# Mutations in a minibinder against a META domain-containing protein

The target is a META domain-containing protein from Flavobacteriaceae.

Target sequence, possibly a single domain: MKNLSIFLVLMLSLIACTSDDSDSSMITVEDMAQIRATVSSGNWVVSKYIDSGKDETSDYSGYSFSFNTDGSLVASNPTSTIEGTWSVTNDDSSDDDSADNDVDFNIFFQSPELLNEFTDDWDIVSYSSTRIELKDVSGGDGTTDNLVFEKN

Starting minibinder: SWEIKILSKIMNILETIIVTLFTIIRIFKKNGVSSTIISILTTIFYILQKIYFRIFKRKKELERQNQ

Predicted structure:
């Protein structure tokens, strides 16, 4: 059993070296599995949504979000349940010289229009065990959309 | 306004394709289909989503300009 214990310690050391759930200004490929594991645990609510400079957070009051491991994203309110999709992807298709531009938090809702507003390949600002902050910067008018989910 | 209507029509077609493809991928994963086939379909799904996101962003920009 001593050889098994040494192997487990080495595996834990490697995980500790590659795992970081603290607030970070740079999200890398190594964070992707942790982000997926974090959001797929529990239920989430919208704590902030800024659309073109306007705070629209209250429009999402009553919605609860579940990020399922099969890639489905379920939004529920007292009267309806809507299914969309989510994923965390590494996309190096732009003129890439920044690692944080390579990781997208993708959200897709076909309907209703209220949830369709979240459809985007979001940039990840930060994440923790209870909070994920997303942003999208419009290149045309310089506005920034901000979407924050918090664990309920 | 014509551009917005055309983009909306393209988006509706893409939405249907994307939702259908997601459903197919989930069914194939559940039934133990080859990981190679799943990877190909998932890549196509992500490509179509990227195209959809670009069209959606273009539509939103046009809506801002027309207001």
């Amino acid at each position: 059993m001593k050889n098994l214990s040494i192997f487990l310690v080495l595996m834990l050391s490697l995980i500790a070296c590659t795992s970081d759930d603290s607030d970070s200004s740079m999200i890398t490929v190594e964070d992707m599995a942790q982000i997926r594991a974090t959001v797929s645990s529990g239920n989430w609510v919208v704590s902030k949504y800024i659309d073109s400079g306007k705070d629209e957070t209250s429009d999402y009051s009553g919605y609860s979000f579940s990020f399922n491991t099969d890639g489905s994203l379920v939004a529920s309110n007292p009267t309806s349940t809507i299914e969309g999709t989510w994923s965390v992807t590494n996309d190096d298709s732009s003129d890439d010289d920044s690692a944080d531009n390579d990781v997208d938090f993708n959200i897709f809702f076909q309907s209703p229009e209220l949830l369709n507003e979240f459809t985007d390949d979001w940039d990840i600002v930060s994440y923790s065990s209870t909070r994920i902050e997303l942003k999208d910067v419009s290149g045309g008018d310089g506005t920034t959309d901000n979407l924050v989910f918090e664990k309920n | 306004s014509w551009e917005i209507k055309i983009l909306s029509k393209i988006m509706n077609i893409l939405e249907t394709i994307i939702v259908t493809l997601f459903t197919i991928i989930r069914i194939f994963k559940k039934n133990g289909v080859s990981s190679t086939i799943i990877s190909i379909l998932t890549t196509i799904f992500y490509i179509l989503q990227k195209i959809y996101f670009r069209i959606f962003k273009r539509k939103k920009e046009l809506e801002r300009q027309n207001q």

All structures and binding outcomes described here are computed rather than measured.

## Design 1: p.Arg26Asp

Arg26, on the binder's first helix, forms salt bridges with target Asp70 and Glu83. With aspartate there, predicted affinity is far lower, and the starting sequence remains the best design so far. The complex cannot be modelled reliably, probably because a negative charge now faces two acidic side chains.

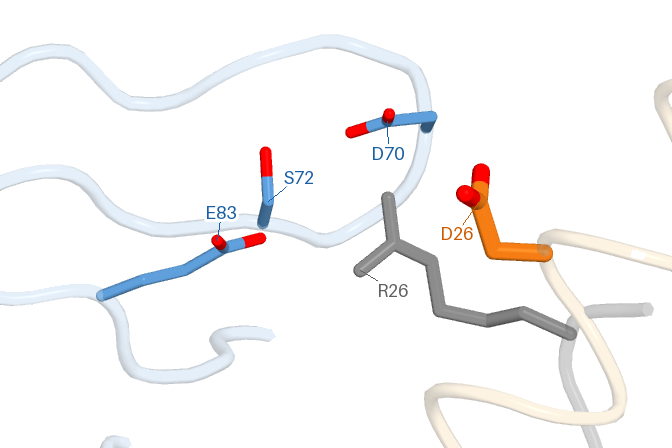
The p.Arg26Asp site, with the old side chain in gray, the new one in orange, and target Asp70, Ser72 and Glu83 in blue. These views use one predicted model apiece and draw its polar contacts as dashes; only those that persist from model to model count as bonds in the text.

## Design 2: p.Lys50Arg

On the binder's second helix, Lys50 pairs with target Asp91, Asp104 and Asp121. The arginine version is a poorer predicted binder and is dropped. Arg50 retains only Asp91 as a partner, suggesting that its broader tip fits this acidic cluster less well despite carrying the same charge.

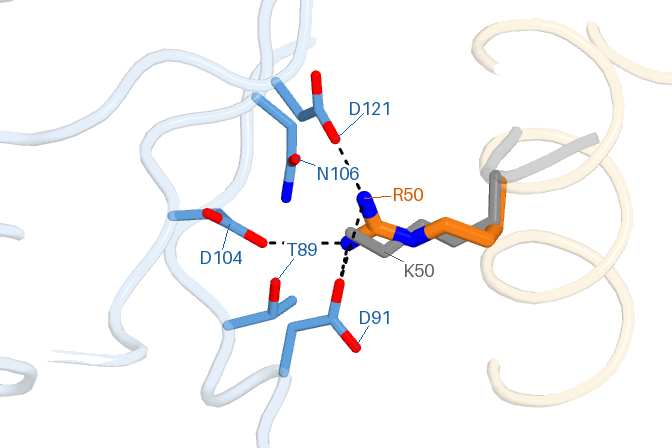
Mutation p.Lys50Arg among target Asp91, Asp104 and Asp121.

## Design 3: p.Tyr46Leu

Binder Tyr46, in helix 2, rests against Ser87 and Thr89 on a target strand. Computed binding goes up with leucine, and the mutation is carried forward. Leu46 touches only Thr89, and binder Lys50 stops packing against target Asp91. A smaller side chain may sit more comfortably here, but the contacts alone do not explain the gain.

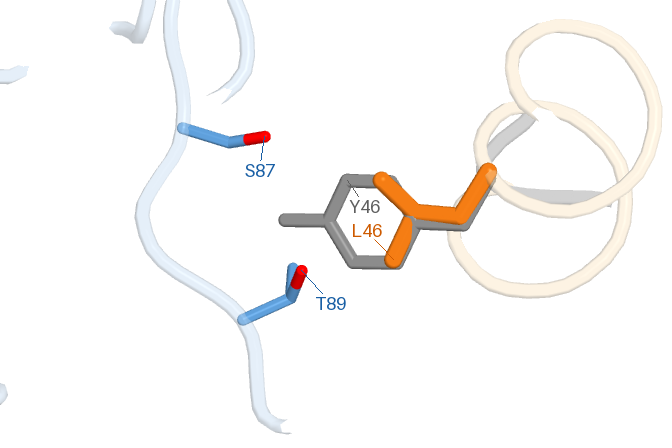
Mutation p.Tyr46Leu beside target Ser87 and Thr89.

## Design 4: p.Glu61Leu

Glu61, late in the binder's second helix, only grazes target Gly140. Leucine is predicted to weaken binding relative to design 3 and is not kept. It makes the same marginal contact, while binder Arg26 loses its packing against target Asp70. One possible cost is a hydrophobic side chain left with little to bury against.

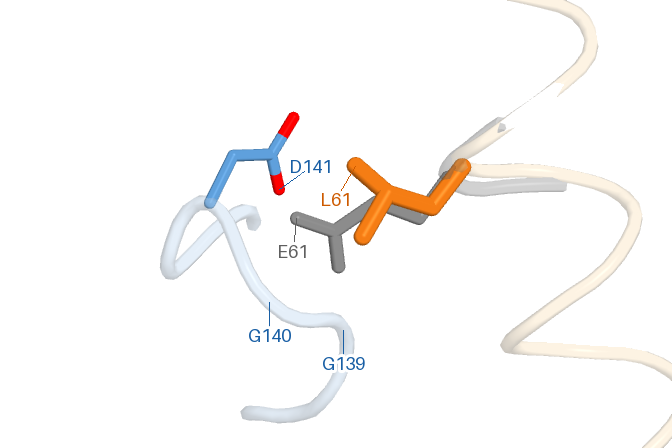
Mutation p.Glu61Leu near target Gly139, Gly140 and Asp141.

## Design 5: p.Arg64Leu

In the best design so far, Arg64 near the binder's C-terminus hydrogen-bonds to target Ser138. Computed binding goes down sharply with leucine, so arginine stays. Leu64 merely brushes target Gly140, and packing is also lost from binder Arg26 to target Asp70 and from binder Phe56 to target Asn116 and Thr119. The long polar side chain may help hold this end of the helix in place.

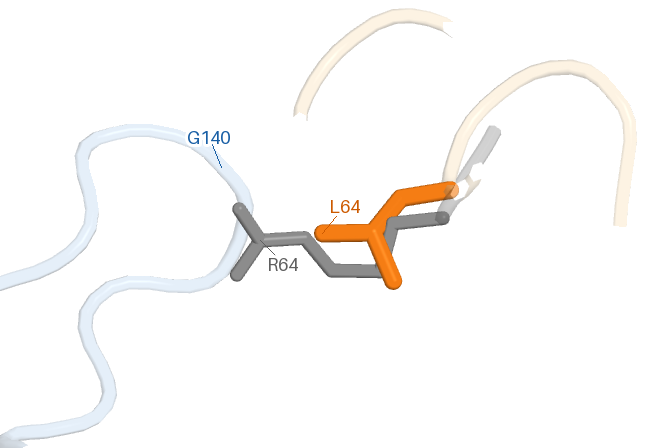
Mutation p.Arg64Leu near target Gly140, with the old binder laid onto the new pose.

## Design 6: p.Phe22Lys

Binder Phe22, in helix 1, lies across target Gly71, Ser72 and Thr85. Lysine makes a much poorer predicted binder and is discarded. No dependable binding arrangement emerges. These small strand residues likely offer a shallow surface that a flat ring covers better than a flexible, charged chain.

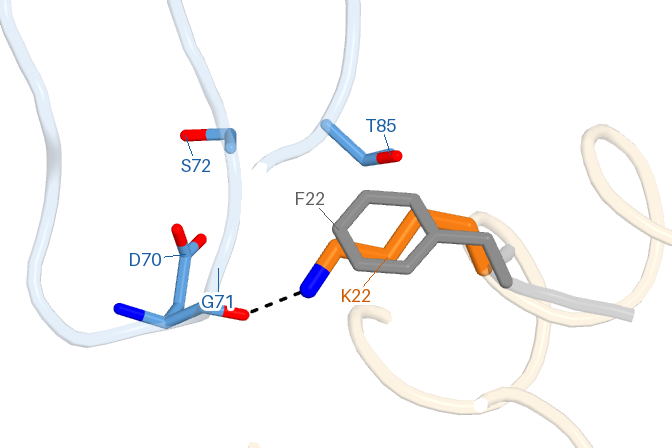
The p.Phe22Lys site facing target Gly71, Ser72 and Thr85.

## Design 7: p.Phe53Pro

From within helix 2, binder Phe53 contacts target Asn106, Ile107, Thr119, Asp120 and Asp121. Predicted affinity is far lower with proline, leaving design 3 in place. The binder's placement becomes uncertain. Proline lacks the backbone amide hydrogen that a helix uses, so it probably distorts the helix as well as removing a large contact surface.

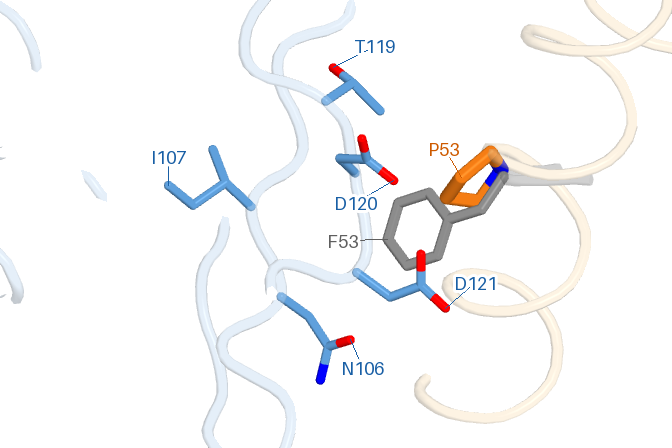
Mutation p.Phe53Pro with target Asn106, Ile107, Thr119, Asp120 and Asp121.

## Design 8: p.Phe56His

A turn further along, binder Phe56 leans on target Asn116 and Thr119. Histidine is predicted to strengthen binding, and it joins Leu46 in the best design so far.

His56 hydrogen-bonds to Asn116 and the backbone of Thr119. Binder Tyr52 also gains a hydrogen bond to target Asn116, and binder Lys60 a salt bridge to target Asp51. This polar patch seems to suit a ring that can donate and accept hydrogen bonds.

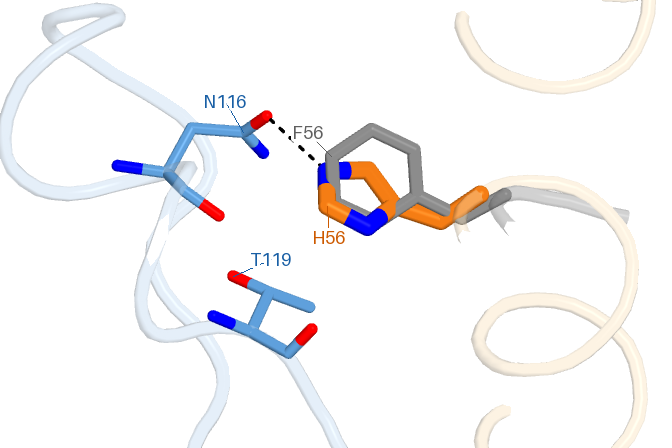
Mutation p.Phe56His next to target Asn116 and Thr119.

## Design 9: p.Trp2Tyr, p.Ile40Thr and p.Phe53Met

Binder Trp2 in helix 1 and Ile40 in helix 2 have no lasting target contact, whereas Phe53 sits against target Asn106, Ile107 and Thr119 through Asp121. With tyrosine, threonine and methionine respectively, predicted affinity is higher, and all three are kept.

Tyr2 and Thr40 stay off the interface, and Met53 covers target Thr119 through Asp121. Binder Lys50 gains packing against target Asp121, while binder His56 loses its bond to the target backbone. Flexible methionine may adapt well to this loop, but the gain cannot be assigned to any one mutation.

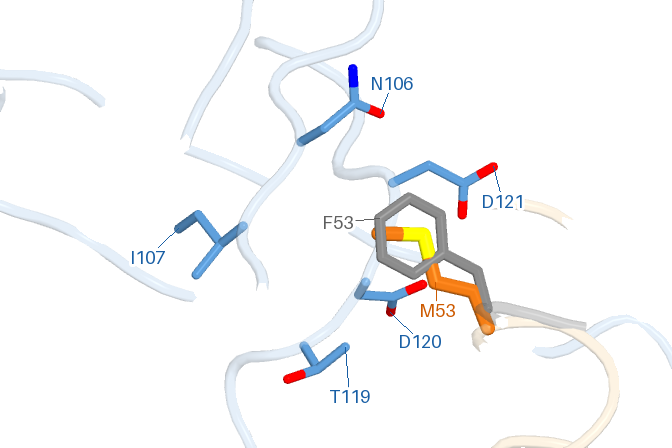
The p.Phe53Met site with target Asn106, Ile107, Thr119, Asp120 and Asp121.

## Design 10: p.Ser8Lys

Ser8, early in the binder's first helix, makes no persistent contact with the target. Lysine leaves computed binding about level with design 9 and is not adopted. Lys8 finds no partner either, which likely explains the result, although binder Lys50 loses its packing against target Asp121.

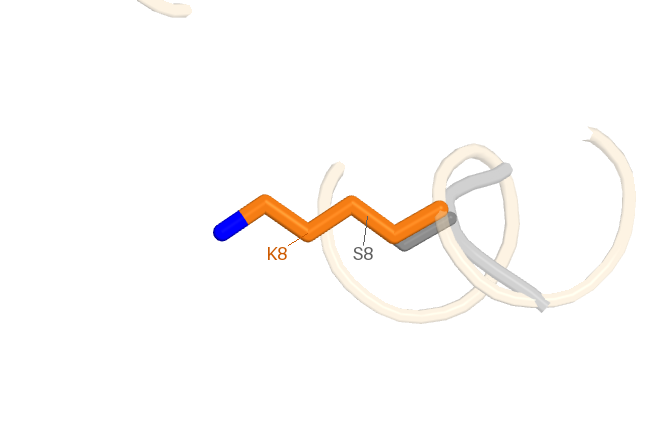
Mutation p.Ser8Lys, with no target residue close enough to draw.

## Design 11: p.Phe45Ser

Binder Phe45, in helix 2, presses against target Thr85. Serine is predicted to weaken binding greatly, so the ring stays. Ser45 no longer holds any target contact, binder Val19 loses target Phe108, and binder Gln49 loses its hydrogen bond to Thr85. The ring may therefore help seat both helices on the target's strands.

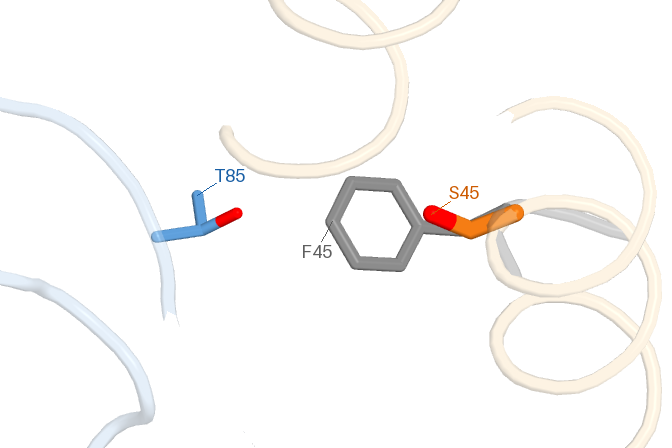
Mutation p.Phe45Ser opposite target Thr85.

## Design 12: p.Ile18Leu, p.Arg26Lys and p.Gln49Met

Binder Ile18 in helix 1 and Gln49 in helix 2 both touch target Phe108. Gln49 also hydrogen-bonds to target Thr85, and binder Arg26 bridges target Asp70 and Glu83. The triple mutant is a far poorer predicted binder and is set aside.

Leu18 and Met49 still reach Phe108, but the Thr85 bond is gone and Lys26 pairs only with Glu83. Packing between binder Lys50 and target Asp121 also disappears. The missing polar contacts are plausible causes, though their effects cannot be separated.

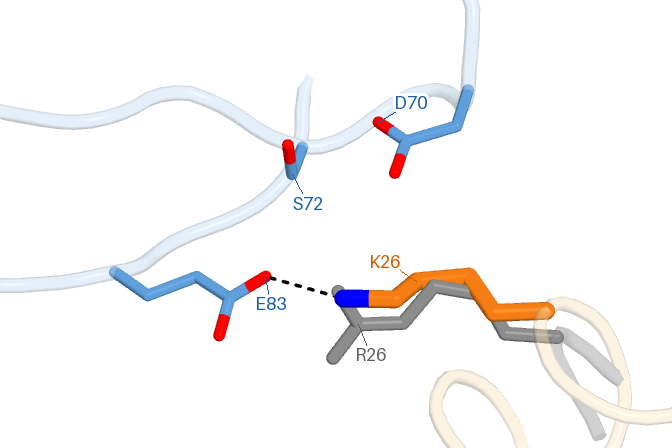
The p.Arg26Lys site with target Asp70, Ser72 and Glu83.

## Design 13: p.Met53Ala

Binder Met53 lies along the target loop at Thr119, Asp120 and Asp121. When it is trimmed to alanine, computed binding goes down steeply, so methionine is retained. Ala53 reaches only Asp120, and binder Lys50 no longer packs against Asp121. Since alanine suits helices, lost side-chain coverage is the likelier cause.

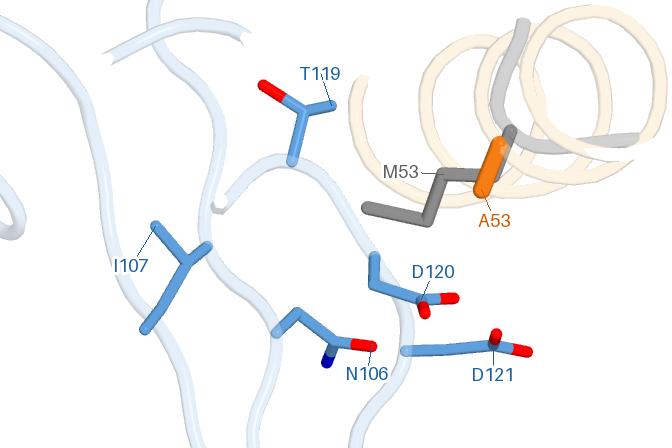
Mutation p.Met53Ala beside target Asn106, Ile107, Thr119, Asp120 and Asp121.

## Design 14: p.Ile18Tyr, p.Gln49His and p.Lys57Arg

Binder Ile18 and Gln49 share target Phe108, with Gln49 also bonded to target Thr85. Binder Lys57, in helix 2, forms salt bridges with target Asp120, Asp121 and Asp136. Predicted affinity is much lower with the three mutations, and none is kept.

There is no trustworthy model of the new contacts. Two added rings might crowd Phe108, or arginine might fit the aspartates poorly, but no single mutation can be blamed.

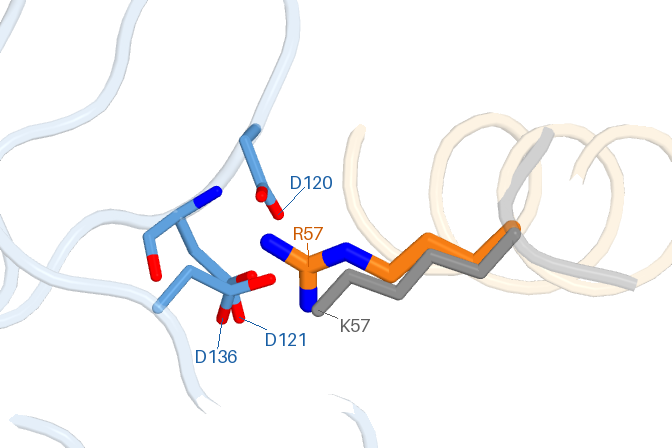
Mutation p.Lys57Arg near target Asp120, Asp121 and Asp136, with the variant laid onto the earlier design's pose.

## Design 15: p.Tyr2Trp, p.Lys9Thr and p.His56Arg

Tyr2 and Lys9 in the binder's first helix lack stable target contacts, while His56 hydrogen-bonds to target Asn116. Together the mutations leave predicted affinity essentially unchanged, and design 9 remains the best design so far.

Arg56 bonds to both the side chain and backbone of Asn116 and adds packing and a salt bridge with target Glu117. Another hydrogen-bonding residue thus appears acceptable here, although the extra contacts bring no net gain in this combination.

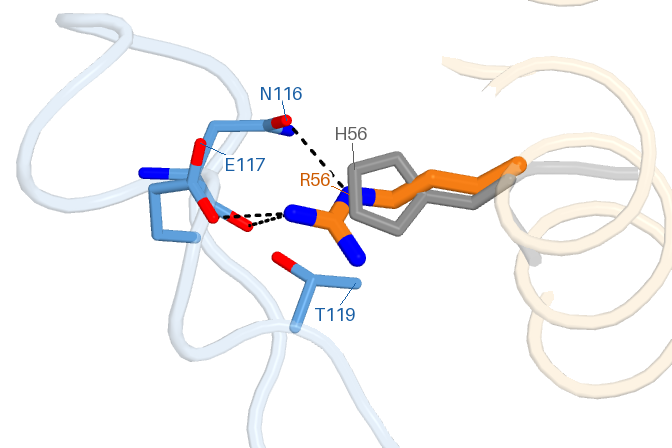
The p.His56Arg site with target Asn116, Glu117 and Thr119.

## Design 16: p.Lys50Tyr

Binder Lys50 pairs with target Asp104 and Asp121 and packs against the latter. Tyrosine gives a much poorer predicted binder and is rejected. Tyr50 has no stable partner, and the salt bridge from binder Lys60 to target Asp51 is lost too. A bulky neutral ring presumably cannot replace a positive charge among these aspartates.

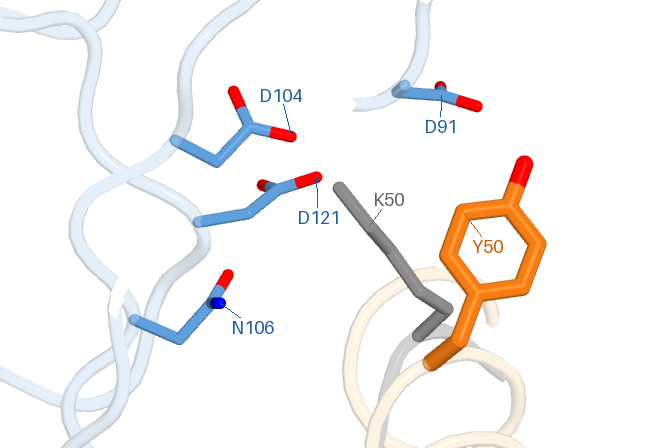
Mutation p.Lys50Tyr among target Asp91, Asp104, Asn106 and Asp121.

## Design 17: p.Ser39Asp

Ser39, early in the binder's second helix, does not engage the target consistently. Computed binding holds about steady with aspartate, which is not carried forward. Asp39 also stays clear, probably too far away for its charge to matter. Binder Lys50 loses its packing against target Asp121 at no evident cost.

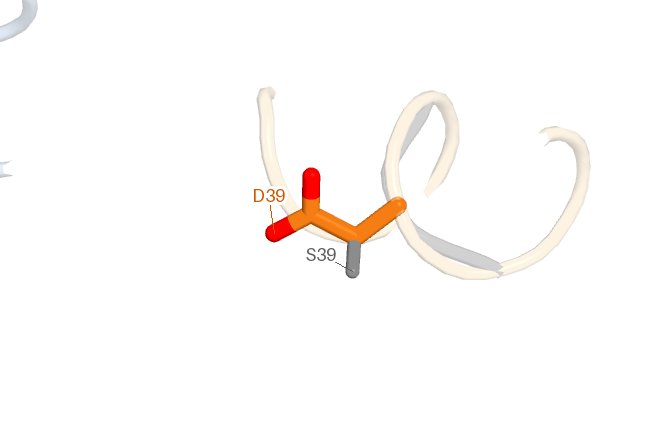
Mutation p.Ser39Asp, with no target residue within drawing range.

## Design 18: p.Arg26Met

Binder Arg26 still forms its salt bridges with target Asp70 and Glu83. Methionine is predicted to weaken binding severely, so arginine remains. The binder cannot be placed with confidence. Because methionine is long but neutral, the result suggests that losing the salt bridges is costly even without the repulsion expected from aspartate.

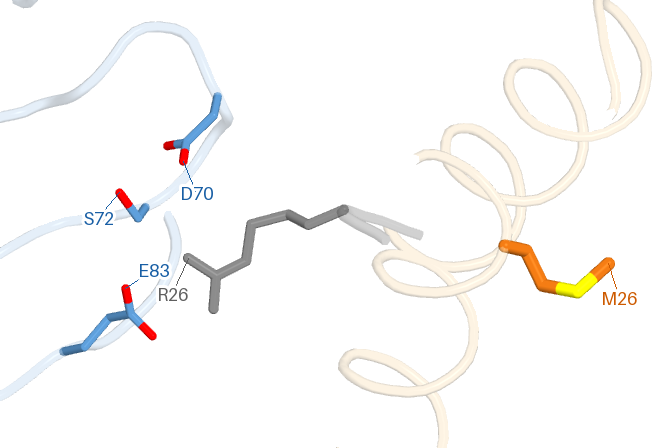
Mutation p.Arg26Met near target Asp70, Ser72 and Glu83, with the variant superimposed on the earlier design's pose.

## Design 19: p.Glu61Arg

In the best design so far, binder Glu61 makes only glancing contact with target Asp141. Predicted affinity is about the same with arginine, and the mutation is left out. Arg61 settles against target Gly140 without forming a salt bridge, which may be why reversing the charge brings no benefit.

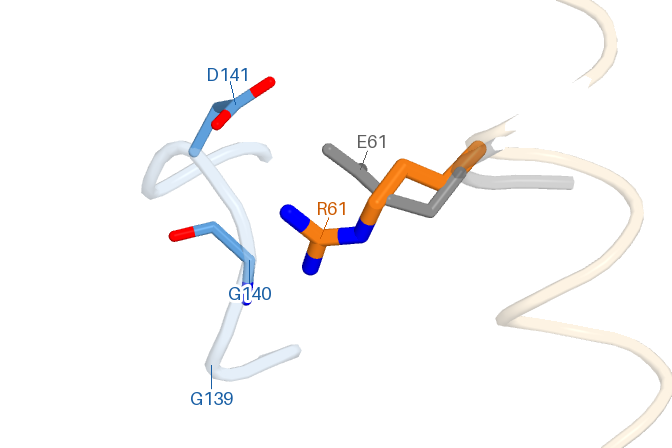
Mutation p.Glu61Arg alongside target Gly139, Gly140 and Asp141.

## The resulting sequence

Design 9 is the best overall, carrying p.Trp2Tyr, p.Ile40Thr, p.Tyr46Leu, p.Phe53Met and p.Phe56His. It is a far better predicted binder than the start, and its interface is modelled with confidence.

Final minibinder: SYEIKILSKIMNILETIIVTLFTIIRIFKKNGVSSTIISTLTTIFLILQKIYMRIHKRKKELERQNQ

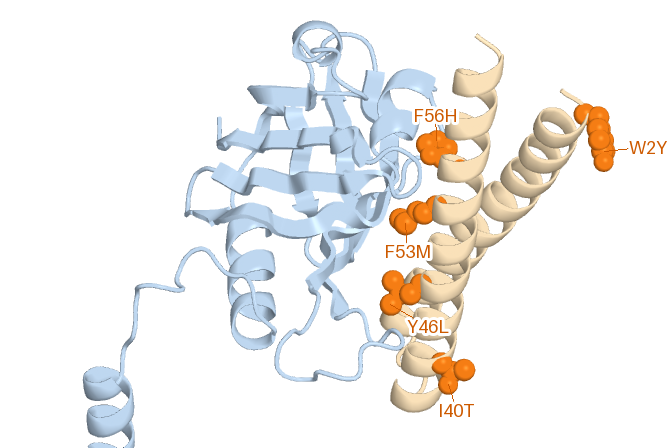
The whole final complex, with the target in pale blue, the binder in pale orange and side chains that differ from the start as orange spheres.

## What this target wants from a binder

The predictions favor specific positive side chains facing the target's acidic clusters. Binder position 26 does best with arginine against target Asp70 and Glu83, and position 50 with lysine against target Asp104 and Asp121, where even arginine is poorer. Binder Lys57, Lys60 and Arg64 add further salt bridges, though of these only Arg64 is tested alone. Extra positive charge at positions 8 or 61 makes little difference.

Over the target's strands, the models favor hydrophobic cover: binder Phe22 and Phe45 around target Thr85, and leucine rather than tyrosine at position 46, against target Thr89. Binder Glu15, Ile18, Val19, Gln49 and Tyr52 surround target Phe108, with their individual contributions unresolved. Binder position 53 appears to need a sizeable nonpolar residue, methionine or phenylalanine, against the target loop, while position 56 favors a hydrogen-bonding partner for target Asn116, such as histidine.

For predicted binding, the binder changes to avoid are removing the positive charge at 26, 50 or 64, putting a charged or small polar residue in place of the rings at 22 and 45, placing alanine or proline at 53, and adding leucine at the peripheral position 61.